A binder for this site on the DinB-like domain-containing protein from Spirosoma had to accommodate several kinds of chemistry at once. Histidines clustered on the target's helices, while the surrounding loops mixed arginines with acidic and aromatic side chains. Burying such polar groups costs them their water, so the problem was to cover the surface while supplying suitable partners.

The target sequence was: MTTESTDSTRYPIGLWQSQDAYTIAEIRQLVDQIGTLPDAYALVLTDISAVDLSRQYRPDSWTIQQLVHHVADTHMLHFMRLKNALTAPNTTGVMADVNAWAALSEGQYAPISDSLTLLKGIHQRIAFLVGTLRPDQLAITYYHPGRQRDLTLAQALSVIVWHAEHHLAHIRLALQTD

The starting design was a 75-residue minibinder: MELTEEELDQIFPEAYKGDDIELTPEQIKAILEKKIAQPDADPKVKEKARQLLKELIASGLKISFEEIIRRYLKR

Folding the sequences together gives this model.
Amino acid sequence: MTTESTDSTRYPIGLWQSQDAYTIAEIRQLVDQIGTLPDAYALVLTDISAVDLSRQYRPDSWTIQQLVHHVADTHMLHFMRLKNALTAPNTTGVMADVNAWAALSEGQYAPISDSLTLLKGIHQRIAFLVGTLRPDQLAITYYHPGRQRDLTLAQALSVIVWHAEHHLAHIRLALQTD
Amino acid sequence: MELTEEELDQIFPEAYKGDDIELTPEQIKAILEKKIAQPDADPKVKEKARQLLKELIASGLKISFEEIIRRYLKR
Repeated sequence: MTTESTDSTRYPIGLWQSQDAYTIAEIRQLVDQIGTLPDAYALVLTDISAVDLSRQYRPDSWTIQQLVHHVADTHMLHFMRLKNALTAPNTTGVMADVNAWAALSEGQYAPISDSLTLLKGIHQRIAFLVGTLRPDQLAITYYHPGRQRDLTLAQALSVIVWHAEHHLAHIRLALQTD
Repeated sequence: MELTEEELDQIFPEAYKGDDIELTPEQIKAILEKKIAQPDADPKVKEKARQLLKELIASGLKISFEEIIRRYLKR
């Protein structure tokens, strides 16, 4: 995924690195990662206490609770972006005010089990969808306003994997950091 | 220009609490303008916000938050 690792708490696995083309083997690996990432979240969060859910990975960051809801929410958006791009030409990716979402009472206080269930369901559906796509479909693009670029569906898949790993690393840091 | 993590937090305190990189240029512009207009903000931080805003405008609102982090955050 990333070729640069730092001790930074903001970007513990570095920034997403764009790749122009993906081999079939690389796509298969990304699909496998998509399928297993929710289990990694569930494992790290097994029997987590309310005190631990309130932990932050750096001063003033989101809490673990907010991180879990955020990943589930944004990965619903990623799934919708994939389907919209496949069914309509020249789509623009839907954006959300993720800080405003995380500040809602639901983002701060809802049980994480609901979002973990959602994340697993969304990732299984993403994995199925992408696993059925032809190479020409993986080359379809949509515009991502937050990154200010077109992304191929293959690139979007790699963003999904990076984003899940990015916040999983934040959760791990929060559990280790006082 | 370089930004420390503390200066980044002072400029973008609410916009990246999860360290996502998906702020739109319009959101970035609004955040920078708010910091610049804040009367009690650190003058050094305000000057860096002005420099970022100038670069964002000069680019035609095409510098992404990812690019700001990549270019300016010192680690």

The binder presented its first helix, the following loop and a region around its fourth helix to the target. Each mutant was compared with the reference, the best design up to that point, and replaced it only if predicted binding improved. All structures and outcomes described here came from computation, and none was checked by experiment.

## Mutant 1: S64E

S64E left predicted binding essentially unchanged. The binder's loop serine had rested against target R147 and Q148, whereas glutamate kept only the R147 contact. It formed no salt bridge with that arginine, which may explain why the added charge brought no benefit. The starting design remained the reference.

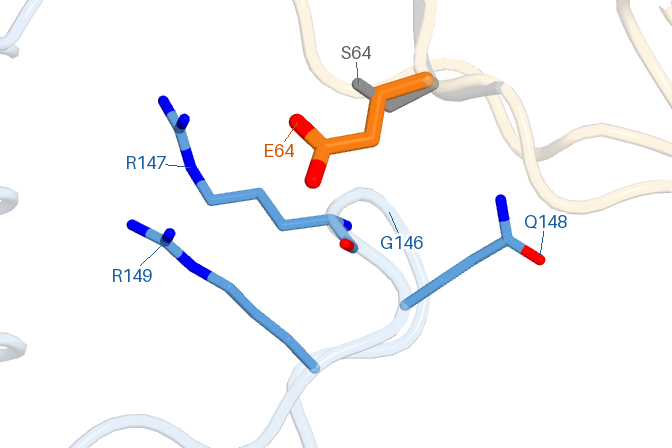
S64E beside target G146, R147, Q148 and R149, with the old side chain in gray, the new one in orange and target residues in blue. Here and below, any dashes link polar atoms that lie close in one sampled model; some don't hold up in repeat predictions, and the text doesn't count them.

## Mutant 2: L23I

With L23I, predicted binding improved, and this mutant became the reference. Both leucine and isoleucine at this loop position only grazed target G146. Nearby, binder E22 gained a salt bridge to target R81, although hydrogen bonds from binder E14 to target N99 and binder D20 to target H167 were lost. The β-branched isoleucine may have acted indirectly, by shifting the loop.

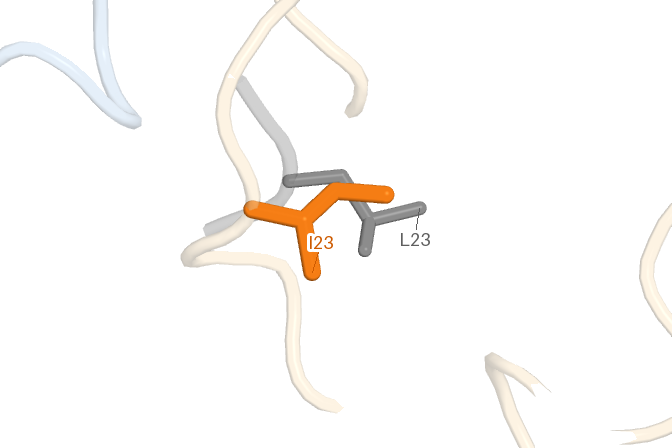
L23I, with no target residue close enough to be drawn.

## Mutant 3: E5R/K17M

E5R/K17M reduced predicted binding. In the binder's first helix, E5 had formed a salt bridge with target R10; arginine instead lay against target D7. In the loop, K17 had contacted target Y57, S61 and W62, but methionine merely brushed R10, and binder A15, Y16 and G18 lost backbone hydrogen bonds. Either the charge reversal or the loss of lysine could have been responsible.

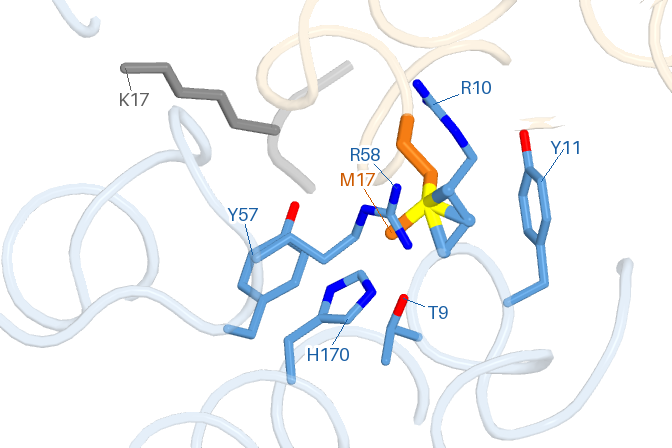
K17M near target R10, Y11, Y57 and R58, with the old binder laid onto the new pose.

## Mutant 4: K62R

Predicted binding was about the same after K62R, and the change was not kept. Lysine and arginine at this binder loop position each made only marginal contact with target Q148. The exchange preserved a long, positively charged side chain, consistent with its lack of effect.

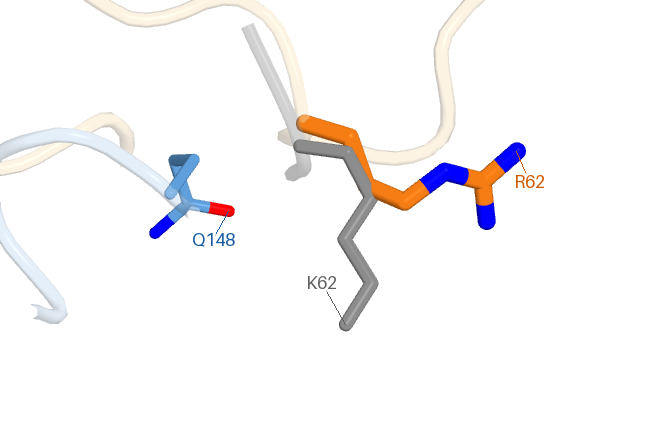
K62R beside target Q148.

## Mutant 5: D19L

D19L lowered predicted binding. The binder's loop aspartate had formed salt bridges with target R10 and R58, hydrogen-bonded to Y57 and, through its backbone, to H166, and packed against Y11. Leucine retained only packing against Y57. Although similar in shape, it had no charge to offer the arginines, the likely reason for the loss.

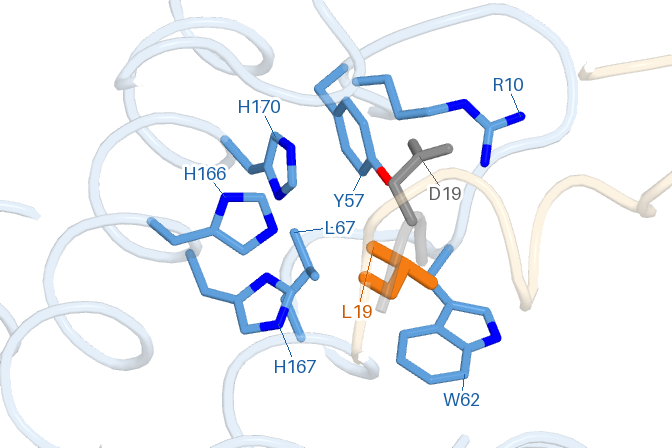
D19L among target R10, Y57, W62, H166 and H167.

## Mutant 6: I21G/K62R

The pair I21G/K62R improved predicted binding and was carried forward. Binder I21, in the loop, had packed against target Y11, R147 and W162, while glycine only skimmed H144, G146 and R147. Binder position 62 remained marginal to target Q148. Elsewhere, hydrogen bonds formed from binder E5 to target S8 and binder E14 to target N99, as binder residues 16 to 18 gave up several backbone bonds.

Because K62R alone had been neutral on the same reference, I21G was the probable source of the gain. Glycine may have let the loop settle in a way that outweighed the lost hydrophobic packing.

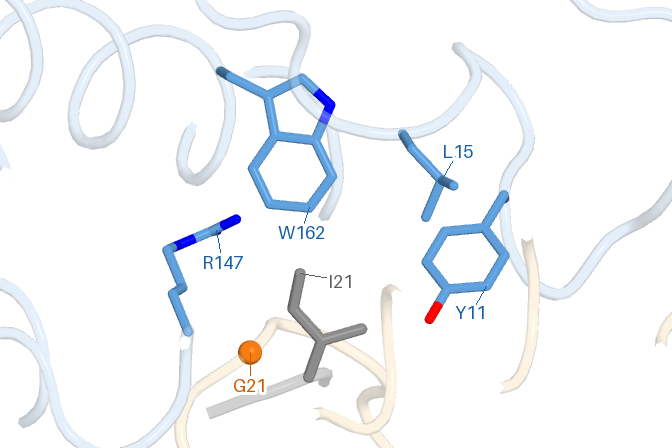
I21G near target Y11, L15, R147 and W162.

## Mutant 7: I23L/Q27E

Predicted binding was greatly reduced by I23L/Q27E. The restored loop leucine made a backbone hydrogen bond to target G146, but binder E22 lost its salt bridge to target R81 and its packing on V98. In the binder's second helix, Q27 had lightly touched target A96 and D97; glutamate made no stable contact. Undoing L23I and placing an acid near D97 were both plausible causes, and their effects could not be separated.

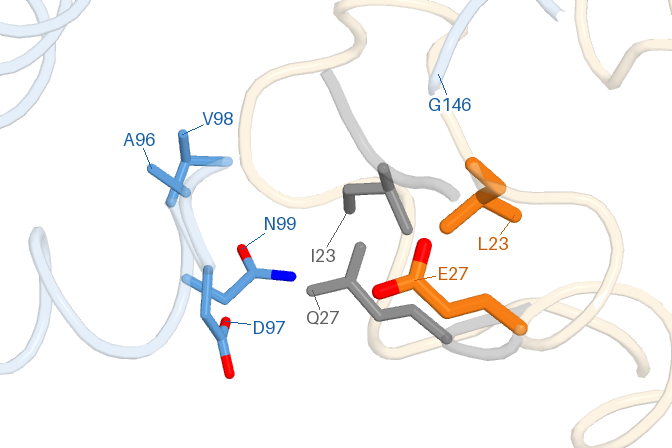
I23L/Q27E with target A96, D97, V98, N99 and G146.

## Mutant 8: S64L

S64L sharply reduced predicted binding. The binder's serine had packed against target R147 and Q148, but the mutant could not be placed reliably on the target, so its contacts were unknown. Since glutamate had been tolerated here in an earlier reference, leucine's hydrophobicity or branched shape seemed a likelier problem than size alone.

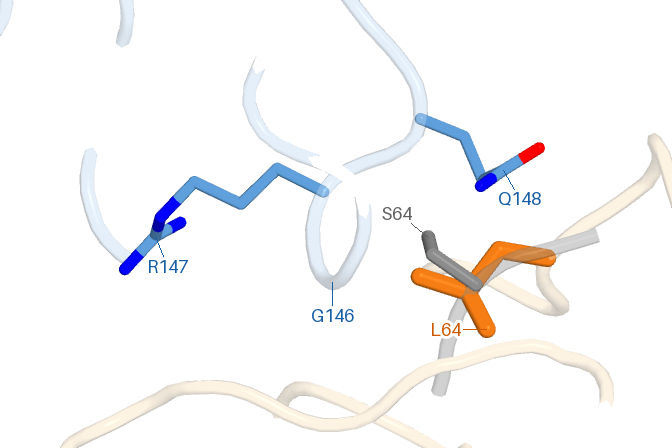
S64L beside target G146, R147 and Q148, with the mutant laid onto the earlier design's pose.

## Mutant 9: L8P

For L8P, the reduction in predicted binding was large. Binder L8 had packed against target R10 from the first helix, and proline made no lasting contact. Binder E5 also lost its hydrogen bond to target S8. Proline lacks the amide hydrogen needed within a helix, so it may have distorted this segment as well as removing the packing.

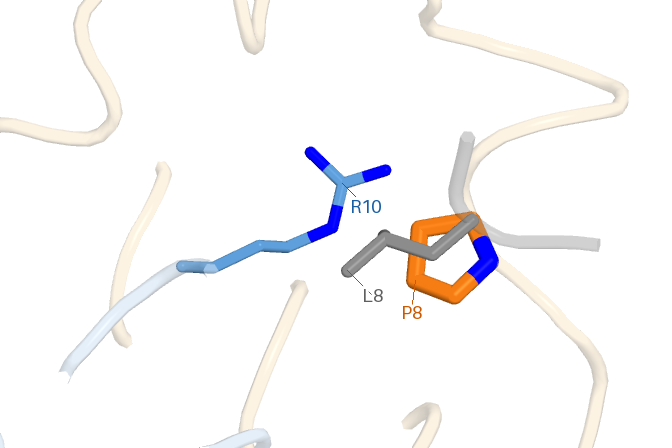
L8P beside target R10.

## Mutant 10: D19G

D19G gave reduced predicted binding. In this reference, the binder's aspartate packed against target R10 and formed a salt bridge with it. Glycine exchanged both for a backbone hydrogen bond to target Y11, apparently an insufficient substitute for the charge pair.

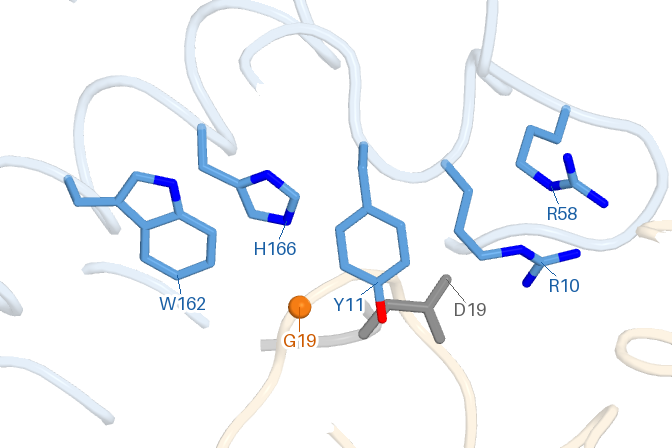
D19G near target R10, Y11, R58, W162 and H166.

## Mutant 11: P13A/D19G

Predicted binding was also reduced with P13A/D19G. Binder P13, in the first helix, had no stable target contact, and alanine only grazed target R10. Glycine again lost the R10 salt bridge, this time with no replacement. As D19G was unfavorable by itself, the result showed only that alanine did not rescue it.

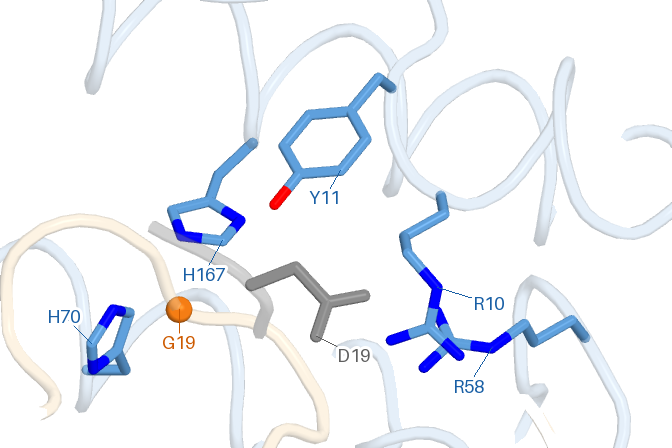
D19G in the double mutant, near target R10, Y11, R58, H70 and H167.

## Mutant 12: G18F

After G18F, predicted binding fell. The binder's loop glycine had lain close to target W62 and H167, whereas phenylalanine packed against N99. Hydrogen bonds from binder E5 to target S8 and binder E14 to target N99 disappeared, as did the packing of binder K17 on target D60. The ring probably displaced the loop from a position that suited a small residue.

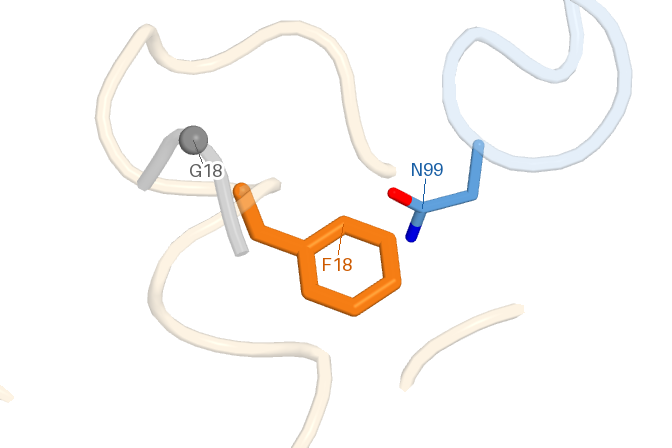
G18F beside target N99, with the old binder laid onto the new pose.

## Mutant 13: T24S/E66L

T24S/E66L reduced predicted binding substantially. Binder T24, in the loop, had packed on target M95 and P145, but serine, one methyl group shorter, made only glancing contacts. In the fourth helix, binder E66 had packed on target L15 and formed a salt bridge with R147; leucine contacted Y11 instead. Both changes removed interactions, and neither was tested alone.

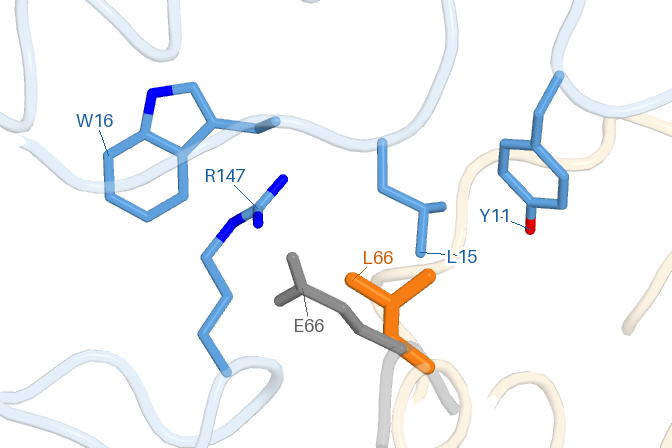
E66L near target Y11, L15, W16 and R147.

## Mutant 14: R62M

With R62M, predicted binding dropped steeply. The binder's arginine had only brushed target Q148, and methionine brushed Y143 and Q148, so the direct contacts did not explain the loss. Binder T24 also lost its packing on target M95. Given that lysine and arginine had been interchangeable, a positive or polar side chain may have mattered indirectly.

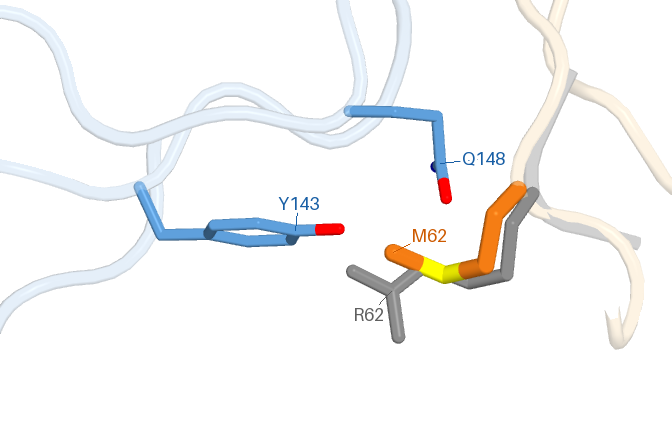
R62M beside target Y143 and Q148.

## Mutant 15: D9Q/F65I

A large reduction in predicted binding followed D9Q/F65I. Binder D9, in the first helix, had formed salt bridges with target R10 and R58, and neutral glutamine replaced them with a hydrogen bond to the backbone of target P59. In the fourth helix, binder F65 had lightly touched target R10 and Y11, while isoleucine made no stable contact. The lost charge was a plausible cause, but altered packing at position 65 could not be excluded.

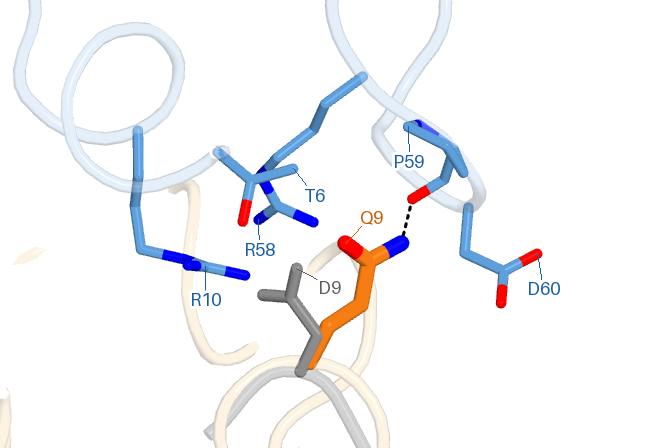
D9Q near target R10, R58, P59 and D60.

## Mutant 16: P13Q

P13Q improved predicted binding, giving a new reference. Where the binder's proline had made no stable contact, glutamine hydrogen-bonded to target R58 and the backbone of D60, and packed against D60. Binder K17 gained a salt bridge to that aspartate, and binder D20 packed on target W162. Glutamine's amide both donates and accepts hydrogen bonds, which probably suited this polar target loop; removing proline may also have eased the binder's first helix.

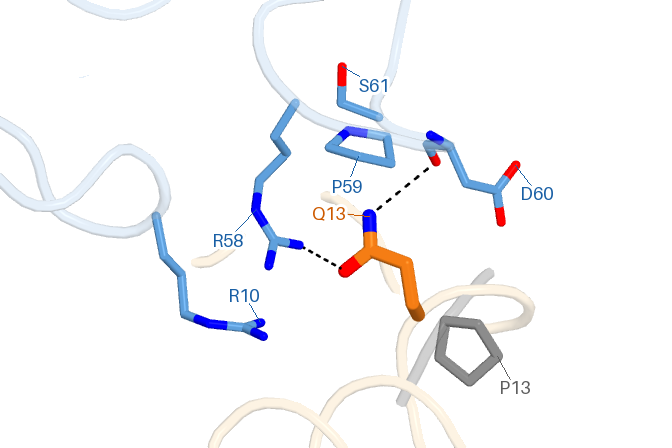
P13Q beside target R58, P59, D60 and S61.

## Mutant 17: G21E

Predicted binding was strongly reduced by G21E. The binder's glycine had lightly touched target M95, H144, G146 and R147. Glutamate packed against R147 without forming a salt bridge, and binder E5 lost its salt bridge to target R10. Together with the earlier isoleucine, this suggested that the position needed glycine's small size or backbone freedom.

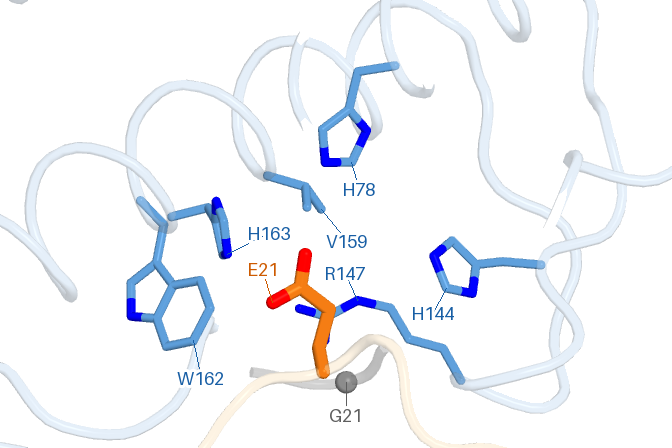
G21E among target H78, H144, R147, W162 and H163.

## Mutant 18: D19S

D19S markedly reduced predicted binding. Serine at this binder position kept the packing on target R10 and the backbone hydrogen bond to H166, but lost the R10 salt bridge and the Y11 contact. Binder Q13 also lost its hydrogen bonds to target R58 and D60. With leucine, glycine and serine all unfavorable, the carboxylate appeared to be the important feature.

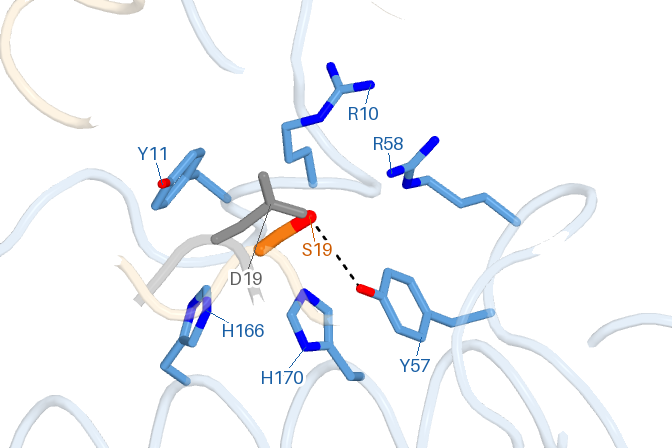
D19S near target R10, Y11, Y57, R58 and H166.

## What the predictions favored

The best design was mutant 16, which carried P13Q/I21G/L23I/K62R. Its interface was modelled with confidence, and its predicted binding was greatly improved over the start.

Its sequence was: MELTEEELDQIFQEAYKGDDGEITPEQIKAILEKKIAQPDADPKVKEKARQLLKELIASGLRISFEEIIRRYLKR

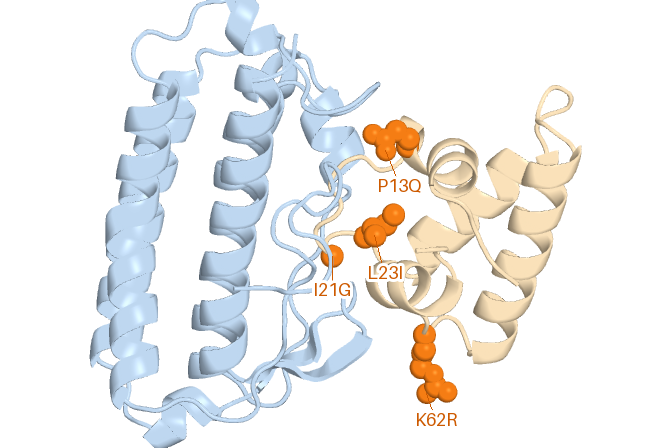
The final complex, with the target in pale blue, the binder in pale orange and side chains differing from the start as orange spheres.

The predictions favored acidic side chains facing the target's arginines. The evidence was strongest for binder D19 against target R10. Binder E5 and D9 also paired with R10, D9 with R58, and E66 with R147, although these three were changed only in double mutants. Binder D20 hydrogen-bonded to target H70, H163 and H167, and binder E22 paired with target R81, but neither was varied. At target R58 and D60, the favored arrangement was a hydrogen-bonding glutamine at binder position 13, supported by K17.

In the binder's central loop, the predictions preferred glycine at 18 and 21 and isoleucine at 23. Binder position 62 accepted lysine or arginine, and position 64 a polar residue. Packing came from binder L8 on target R10, T24 on target M95 and P145, and I69 on target Y11. The changes to avoid were removing the charge at binder position 19, adding bulk at 18 or 21, placing proline at 8, and introducing hydrophobic side chains at 62 or 64.